# Supplementary Note: Substitutions in a Nanobody Modelled Against an SPOR Domain-Containing Protein

The target is an SPOR domain-containing protein from Xanthomonadaceae; the chain shown may be one domain of it. The binder is a nanobody of 119 residues. All structures, gains, losses and neutral effects described here are computed estimates, not measurements.

Target sequence: MAAAPKTSPTVPTPAPVPERCASLGPYPARADADAALARIRGQATRSSVREDKDAGVSTFRVMLPNVGDRAAAQALVKRIAAAGIGDYYVIAQGEDNSVALGQYQSRERAERRQASLVSAGFPAQLLPSGTGQSRWWIDVRSASAPTALQGAAGATRQRSLDCSALR

Starting nanobody sequence: QVQLVESGGGLVQAGGSLRLSCTASGRTSSIVFMAWFRQAPGKEREFLATVFWGSGSTYYMDSVKGRFTISRDKGKNTVYLQMDSLKPEDTAVYYCTAFSKSDPPPLYWGQGTQVTVSS

Here is the predicted structure of the unmutated complex.
Amino acid sequence: MAAAPKTSPTVPTPAPVPERCASLGPYPARADADAALARIRGQATRSSVREDKDAGVSTFRVMLPNVGDRAAAQALVKRIAAAGIGDYYVIAQGEDNSVALGQYQSRERAERRQASLVSAGFPAQLLPSGTGQSRWWIDVRSASAPTALQGAAGATRQRSLDCSALR
Amino acid sequence: QVQLVESGGGLVQAGGSLRLSCTASGRTSSIVFMAWFRQAPGKEREFLATVFWGSGSTYYMDSVKGRFTISRDKGKNTVYLQMDSLKPEDTAVYYCTAFSKSDPPPLYWGQGTQVTVSS
């Protein structure tokens, strides 16, 4: 007679693996990030694709562009100087003069300069400049290890992410 | 010498819309740009948007980009601020300003119009 089947009545339930959050990338285009996310979506409980618009920016300029002819630009400079604001110059190009009010490698420093001009009543513009393009990232919440997700997504970098940044 | 008169302010519920107008009069032939600022009680004046009169080029601060639209009607010497998706934090006195290249070269300000957004 065949041996009686053995059954172990209970298999312990494994403890849930804590989820972690990470950023994976960068990708040069949205479509690259979307394709990479598709490869790992089954391993993620939350995910999103995010654009880093500042990745290609090398400087931030504060200025009043295209204020008119030389007389208009110089009149504006007189008003700026009368408000006690220095460190400006006119960029003269025929009828398309501008007033340059600073150039910074930090967005924060440029924003502070812009804010001081605005506080004095001048609608200064903040103009990013650079030769690079935006970069794209995948933000993910998963029980899978970030290094495994990085490999599956083909991401060259992985960064720790606070899970509160992912809903 | 340019005079600026704002209008169109008022009370609106959150999520609502208002359109502000600012009409320039006097020696308006040398206006280069017009802009909108606002100031809430106890806060510093905040720049919102500019339109350049000749080119029509516009610039918006990030706080209002996508919700506010500045435009102009050169024939009426009028600038508009269309404000959509209003929030209680948009409550402020809204000021129109203009830069004219006339001598003397002044930055002109209107008297302001109150916008109140209730929740």

Both chains are numbered sequentially from the first residue shown, so the nanobody numbers follow no antibody scheme.

In the starting model, all three CDRs and part of the nanobody framework face the target. In CDR1, binder Val32 packs against target Val67, while Phe33 and Ala35 lie against target Pro123. In CDR2, Phe52 covers target Pro65, Asn66 and Val67, and Tyr59 hydrogen-bonds to target Gln114 and to the backbone of Leu126. In CDR3, Phe99 sits on target Ala75 and Leu76, Lys101 forms a salt bridge with target Asp69, and Leu107 meets target Gly121. From the framework, Phe37 contacts target Gly121, Phe47 contacts Val118 and Pro123, Met61 contacts Gln114, and Arg45 hydrogen-bonds to the backbone of Ser119.

Each mutant below is built on the parent, meaning the best-scoring design so far. The starting design is the first parent, and substitutions are carried forward only when their mutant replaces it.

## 1. Phenylalanine 33 to arginine, proline 106 to tyrosine, leucine 107 to lysine

This mutant combines one CDR1 substitution with two in CDR3. In the parent, Phe33 packs against target Pro123, Leu107 packs against target Gly121, and Pro106 makes only light contact with target Arg79.

The mutant scores far below the parent, which is retained. The model finds no reliable placement for it, so no new contacts can be read. Two of the substitutions put positive charge where hydrophobic side chains had met the target, a plausible cause of the loss, but the three effects cannot be separated.

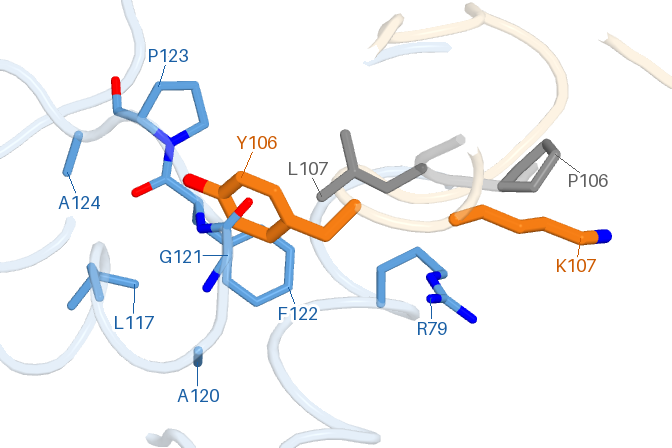
Proline 106 to tyrosine and leucine 107 to lysine, laid onto the parent's pose, with the old side chains in gray, the new ones in orange and target residues including Arg79, Gly121 and Phe122 in blue. Only one of the repeated predictions is pictured each time, with dashes for its possible hydrogen bonds; the discussion ignores those that don't recur across predictions.

## 2. Valine 32 to alanine

Val32, in CDR1, packs against target Val67. Alanine keeps the hydrophobic character but shortens the side chain.

Predicted affinity falls far below that of the parent, which stays unchanged. Again the model does not settle on a dependable pose. The smaller side chain probably leaves target Val67 less well covered, although so large a drop from so small a change is not fully explained.

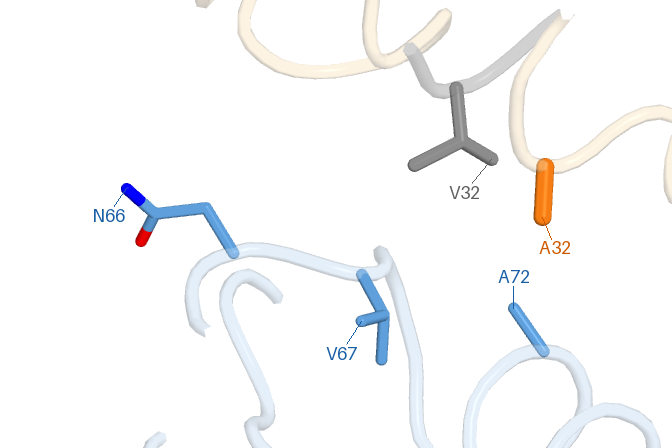
Valine 32 to alanine, shown near target residues Asn66, Val67 and Ala72.

## 3. Phenylalanine 52 to isoleucine

Phe52, in CDR2, packs against target Pro65, Asn66 and Val67. The substitution replaces an aromatic ring with a smaller, branched aliphatic side chain.

This mutant scores above the parent and replaces it, so Ile52 is carried forward. Ile52 itself packs only against target Asn66, while binder Tyr59 gains packing against target Leu127. Isoleucine stays hydrophobic with less bulk, which may suit this site, but the contact list alone would not have predicted the gain.

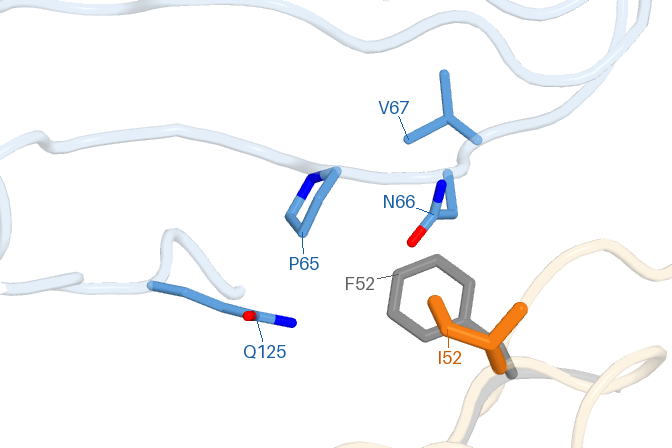
Phenylalanine 52 to isoleucine, shown with target residues Pro65, Asn66, Val67 and Gln125.

## 4. Phenylalanine 99 to tryptophan

In the current parent, Phe99 of CDR3 packs against target Leu76, on a helix. Tryptophan is also aromatic, but larger.

The modelled interface deteriorates badly, and the parent remains in place. Trp99 packs against both Ala75 and Leu76 of the target, so contact at this position is not lost. The contacts therefore do not explain the result; the extra bulk may fit poorly here.

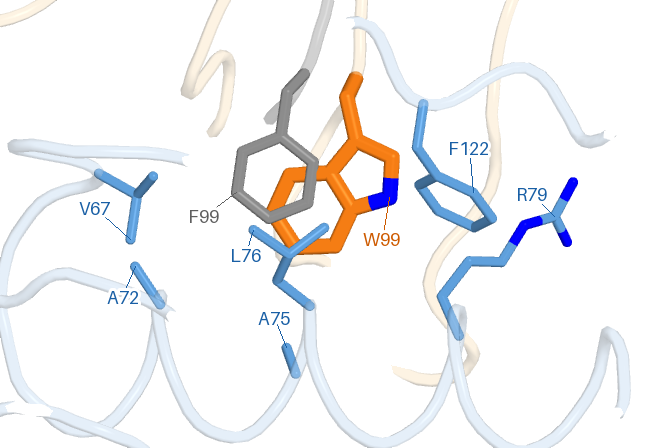
Phenylalanine 99 to tryptophan, shown with target residues including Ala75, Leu76 and Arg79.

## 5. Threonine 50 to tryptophan

Thr50, in CDR2, lightly touches target Pro123 and Gln125. This substitution exchanges a small polar side chain for the largest aromatic one.

The outcome is far below the parent, which is kept. No trustworthy pose emerges, and no contacts can be assigned to Trp50. A likely reason is size: the parent places only a small side chain here, close to the target.

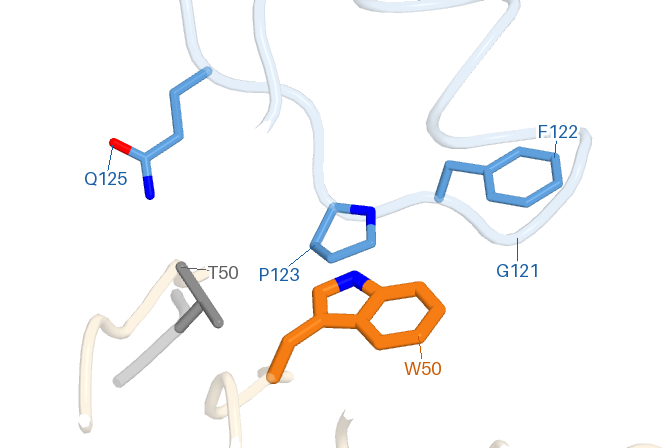
Threonine 50 to tryptophan, shown with target residues Gly121, Phe122, Pro123 and Gln125.

## 6. Proline 105 to tyrosine

Pro105 lies in CDR3 and makes little more than passing contact with target Arg79. Tyrosine brings a longer side chain that is both aromatic and polar.

The substitution is expected to enhance affinity, and Tyr105 joins Ile52 in the new parent. Tyr105 packs against target Ala75 and Lys78, on the same helical stretch that Phe99 meets. Its longer side chain probably reaches target surface that proline could not.

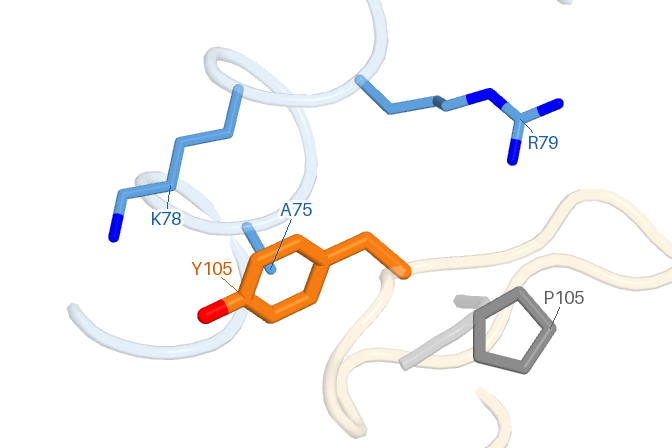
Proline 105 to tyrosine, shown with target residues Ala75, Lys78 and Arg79.

## 7. Proline 104 to lysine

Pro104, next to the new tyrosine in CDR3, only lightly touches target Arg79. Lysine is longer, flexible and positively charged.

The mutant scores below the parent and is not carried forward. Lys104 keeps no steady contact with the target. Elsewhere, binder Phe37 gains packing against target Val118 and Pro106 against target Arg79, while Tyr105 loses target Ala75. The positive charges of target Lys78 and Arg79 may discourage lysine from settling here.

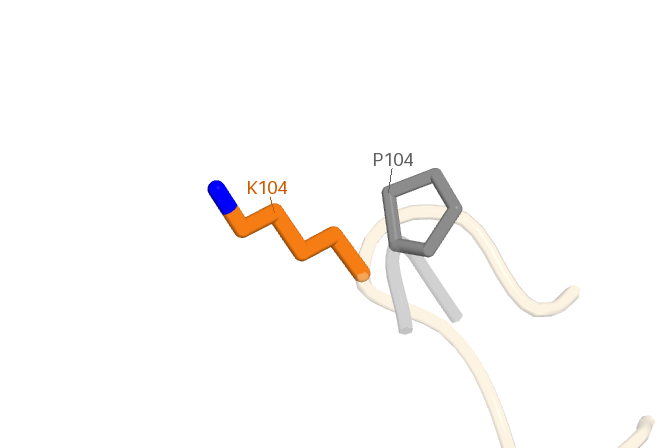
Proline 104 to lysine, a position at which no target residue is close enough to be drawn.

## 8. Tyrosine 105 to tryptophan

Tyr105 packs against target Ala75 and Lys78. Tryptophan retains an aromatic surface but adds bulk and removes the hydroxyl group.

The modelled interface deteriorates, so Tyr105 stays in the parent. Trp105 meets the same two target residues, but binder Leu107 loses its packing against target Phe122. The larger side chain may disturb the neighbouring part of the loop, though the contacts at position 105 itself show no defect.

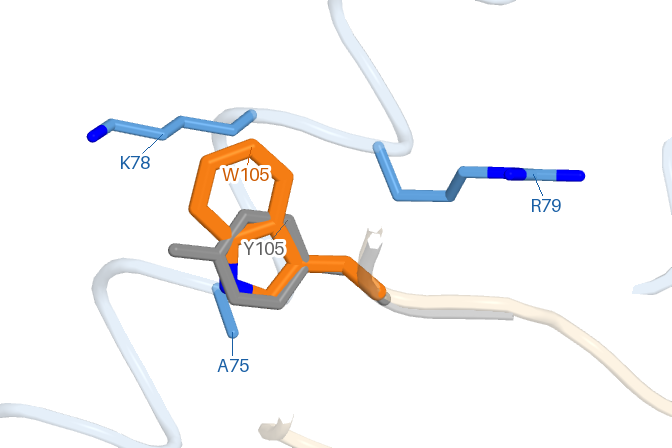
Tyrosine 105 to tryptophan, shown with target residues Ala75, Lys78 and Arg79.

## 9. Lysine 101 to alanine, proline 106 to lysine, leucine 107 to phenylalanine

These three substitutions all fall in CDR3. Lys101 forms a salt bridge with target Asp69 and packs against Ala72; Pro106 lightly touches target Arg79; Leu107 packs against target Gly121 and Phe122.

Together they place the mutant above the parent, and all three are carried forward. Phe107 now packs against target Arg79 as well as Gly121 and Phe122, whereas Ala101 and Lys106 make only light contacts. Pro104 gains packing against target Ala75 and Lys78 and a backbone-to-backbone hydrogen bond with Arg79, while Tyr105 loses Ala75. The added aromatic surface at 107 may help, and the salt bridge is evidently dispensable in this combination, but this mutant alone cannot apportion the gain.

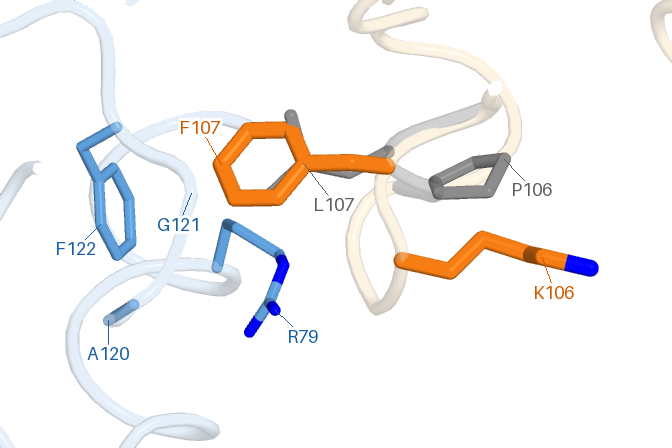
Leucine 107 to phenylalanine and proline 106 to lysine, shown with target residues Arg79, Ala120, Gly121 and Phe122.

## 10. Lysine 106 to glycine

Lys106 makes only light contact with target Arg79. Glycine removes its side chain entirely.

Predicted affinity drops far below the parent, which keeps Lys106. Gly106 still lightly touches Arg79, but contacts shift elsewhere: binder Val32 loses target Ala72, Thr50 exchanges Pro123 for Gln125, and Ile52 exchanges Val67 for Asn66. Glycine's flexibility may loosen the loop, which would fit a large effect from a residue with so little direct contact.

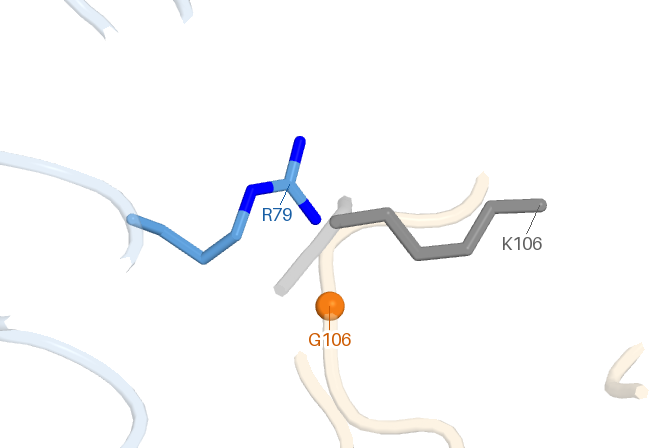
Lysine 106 to glycine, with the old binder laid onto the new pose, near target residue Arg79.

## 11. Proline 104 to tyrosine

Pro104 now packs against target Ala75 and Lys78, and its backbone hydrogen-bonds to that of target Arg79. Tyrosine adds a large aromatic side chain at this point.

The mutant falls far short of the parent, and proline is retained. The model offers no pose firm enough to show where Tyr104 goes. The bulkier side chain is probably hard to accommodate where compact proline lies close to the helix.

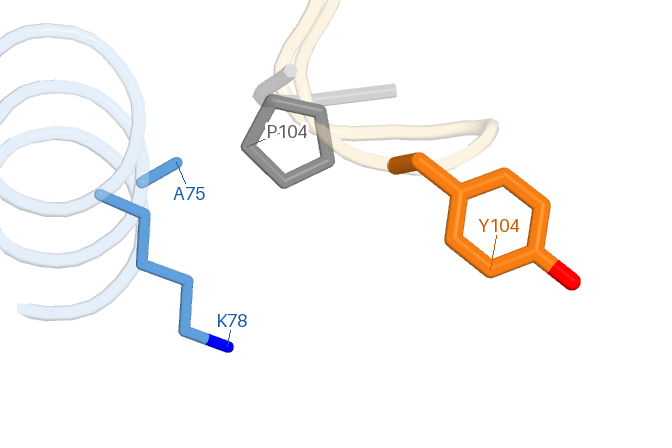
Proline 104 to tyrosine, laid onto the parent's pose, with target residues Ala75 and Lys78.

## 12. Phenylalanine 107 to tryptophan

Phe107 packs against target Arg79, Gly121 and Phe122. Tryptophan enlarges the aromatic side chain.

This substitution is expected to reduce affinity by a wide margin, and the parent is unchanged. Trp107 still meets Gly121 and Phe122 but no longer packs against Arg79. Binder Phe37 also loses target Gly121, and the Pro104 backbone loses its hydrogen bond with Arg79. The additional bulk may push neighbouring contacts out of place.

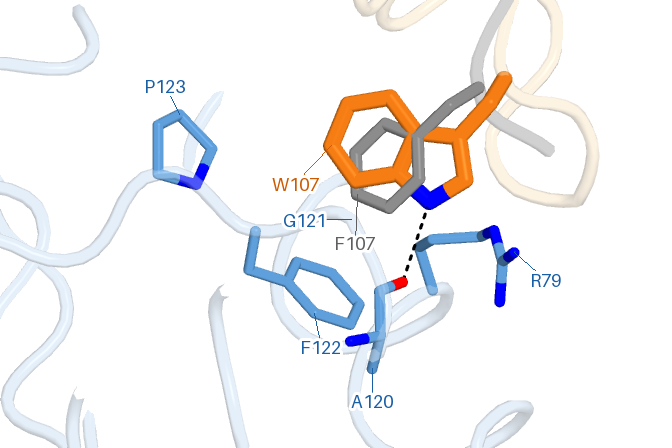
Phenylalanine 107 to tryptophan, shown with target residues including Arg79, Gly121 and Phe122.

## 13. Tyrosine 105 to glutamine

In this parent, Tyr105 packs against target Lys78. Glutamine is polar and uncharged, and lacks the ring.

The score is about level with the parent, which is kept. Gln105 lightly touches target Arg79 and Ala82 instead, and binder Phe33 gains packing against target Leu76. An aromatic ring is apparently not essential here, perhaps because a polar side chain of moderate size is enough.

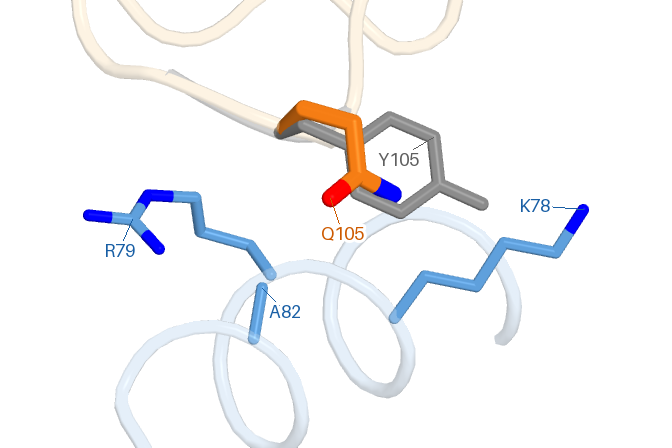
Tyrosine 105 to glutamine, shown with target residues Lys78, Arg79 and Ala82.

## 14. Phenylalanine 107 to leucine

Phe107 again starts from packing against target Arg79, Gly121 and Phe122. The substitution restores the starting design's leucine while leaving the other carried changes in place.

The mutant scores below the parent, so Phe107 remains. Leu107 touches the same three target residues, and binder Trp109 gains Gly121, but Val32 loses target Ala72 and Tyr105 loses Lys78. Leucine probably covers less surface than the phenylalanine ring. This comparison isolates a predicted benefit of phenylalanine at 107 in the present background.

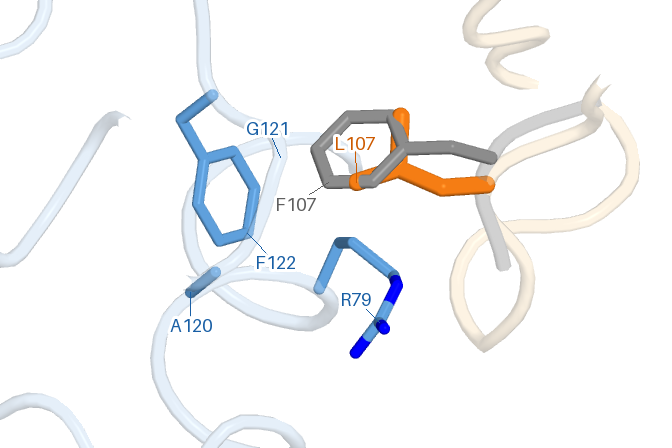
Phenylalanine 107 to leucine, shown with target residues Arg79, Ala120, Gly121 and Phe122.

## 15. Phenylalanine 99 to alanine

Phe99 now packs against target Ala75, Leu76 and Arg79. Alanine removes nearly all of that side chain.

The modelled interface deteriorates severely, and the parent stands. No reliable placement of the mutant is found. Losing a large hydrophobic surface over the helix is the likely reason.

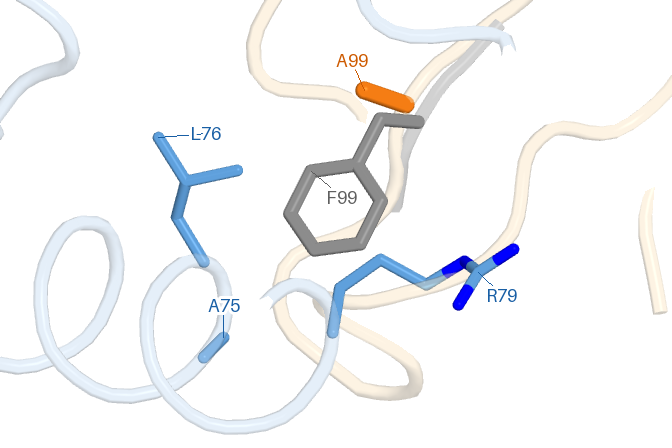
Phenylalanine 99 to alanine, laid onto the parent's pose, with target residues Ala75, Leu76 and Arg79.

## 16. Lysine 106 to arginine

Lys106 lightly touches target Arg79. Arginine preserves the positive charge and a similar length.

The effect is neutral, and the parent keeps lysine. Arg106 makes the same light contact, consistent with the close chemical similarity of the two side chains.

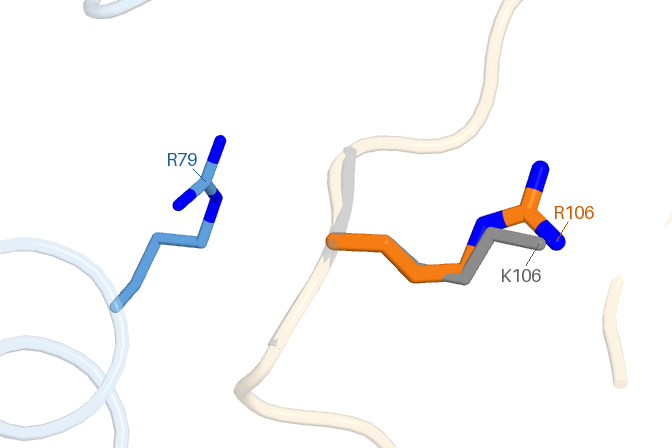
Lysine 106 to arginine, shown with target residue Arg79.

## The final design

The best-scoring design is the parent established by mutant 9. It differs from the starting nanobody by phenylalanine 52 to isoleucine, lysine 101 to alanine, proline 105 to tyrosine, proline 106 to lysine and leucine 107 to phenylalanine. It scores far above the starting design, and its modelled interface is well defined.

Final nanobody sequence: QVQLVESGGGLVQAGGSLRLSCTASGRTSSIVFMAWFRQAPGKEREFLATVIWGSGSTYYMDSVKGRFTISRDKGKNTVYLQMDSLKPEDTAVYYCTAFSASDPYKFYWGQGTQVTVSS

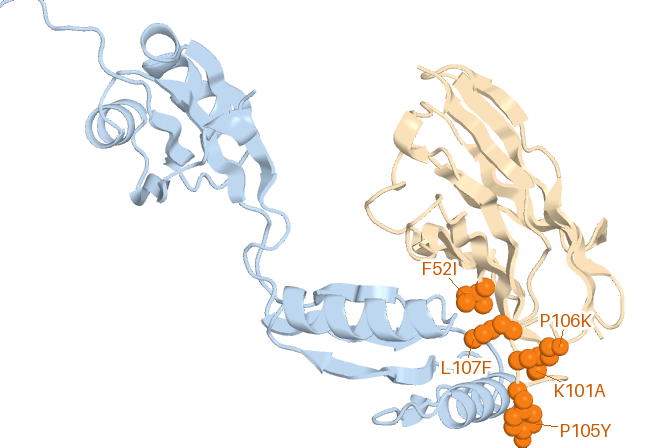
The whole final complex, with the target in pale blue, the binder in pale orange and the side chains that differ from the starting design as orange spheres.

## What this target wants from a binder

The predictions favor a mostly hydrophobic interface of closely matched size. Over the target helix around Ala75, Leu76 and Arg79, binder position 99 needs phenylalanine: both tryptophan and alanine score far lower. At 107, facing target Arg79, Gly121 and Phe122, phenylalanine is favored over both leucine and tryptophan.

Compact side chains are preferred at several points. Valine is favored over alanine at 32, near target Val67, and isoleucine over phenylalanine at 52. Threonine at 50 should not give way to tryptophan, nor proline at 104 to lysine or tyrosine.

The edge of CDR3 is more permissive. Tyrosine and glutamine score alike at 105, but tryptophan is disfavored. Lysine and arginine are interchangeable at 106, whereas glycine is costly. Alanine at 101 is acceptable alongside the changes at 106 and 107, although its own contribution is unresolved.

Phe37, Phe47 and Tyr59 also support the modelled interface, but they are never varied, so their importance is inferred from contacts alone. Above all, the predictions advise against oversized aromatics in tight positions, against trimming the hydrophobic side chains at 32 and 99, and against assuming that more contacts mean a better score.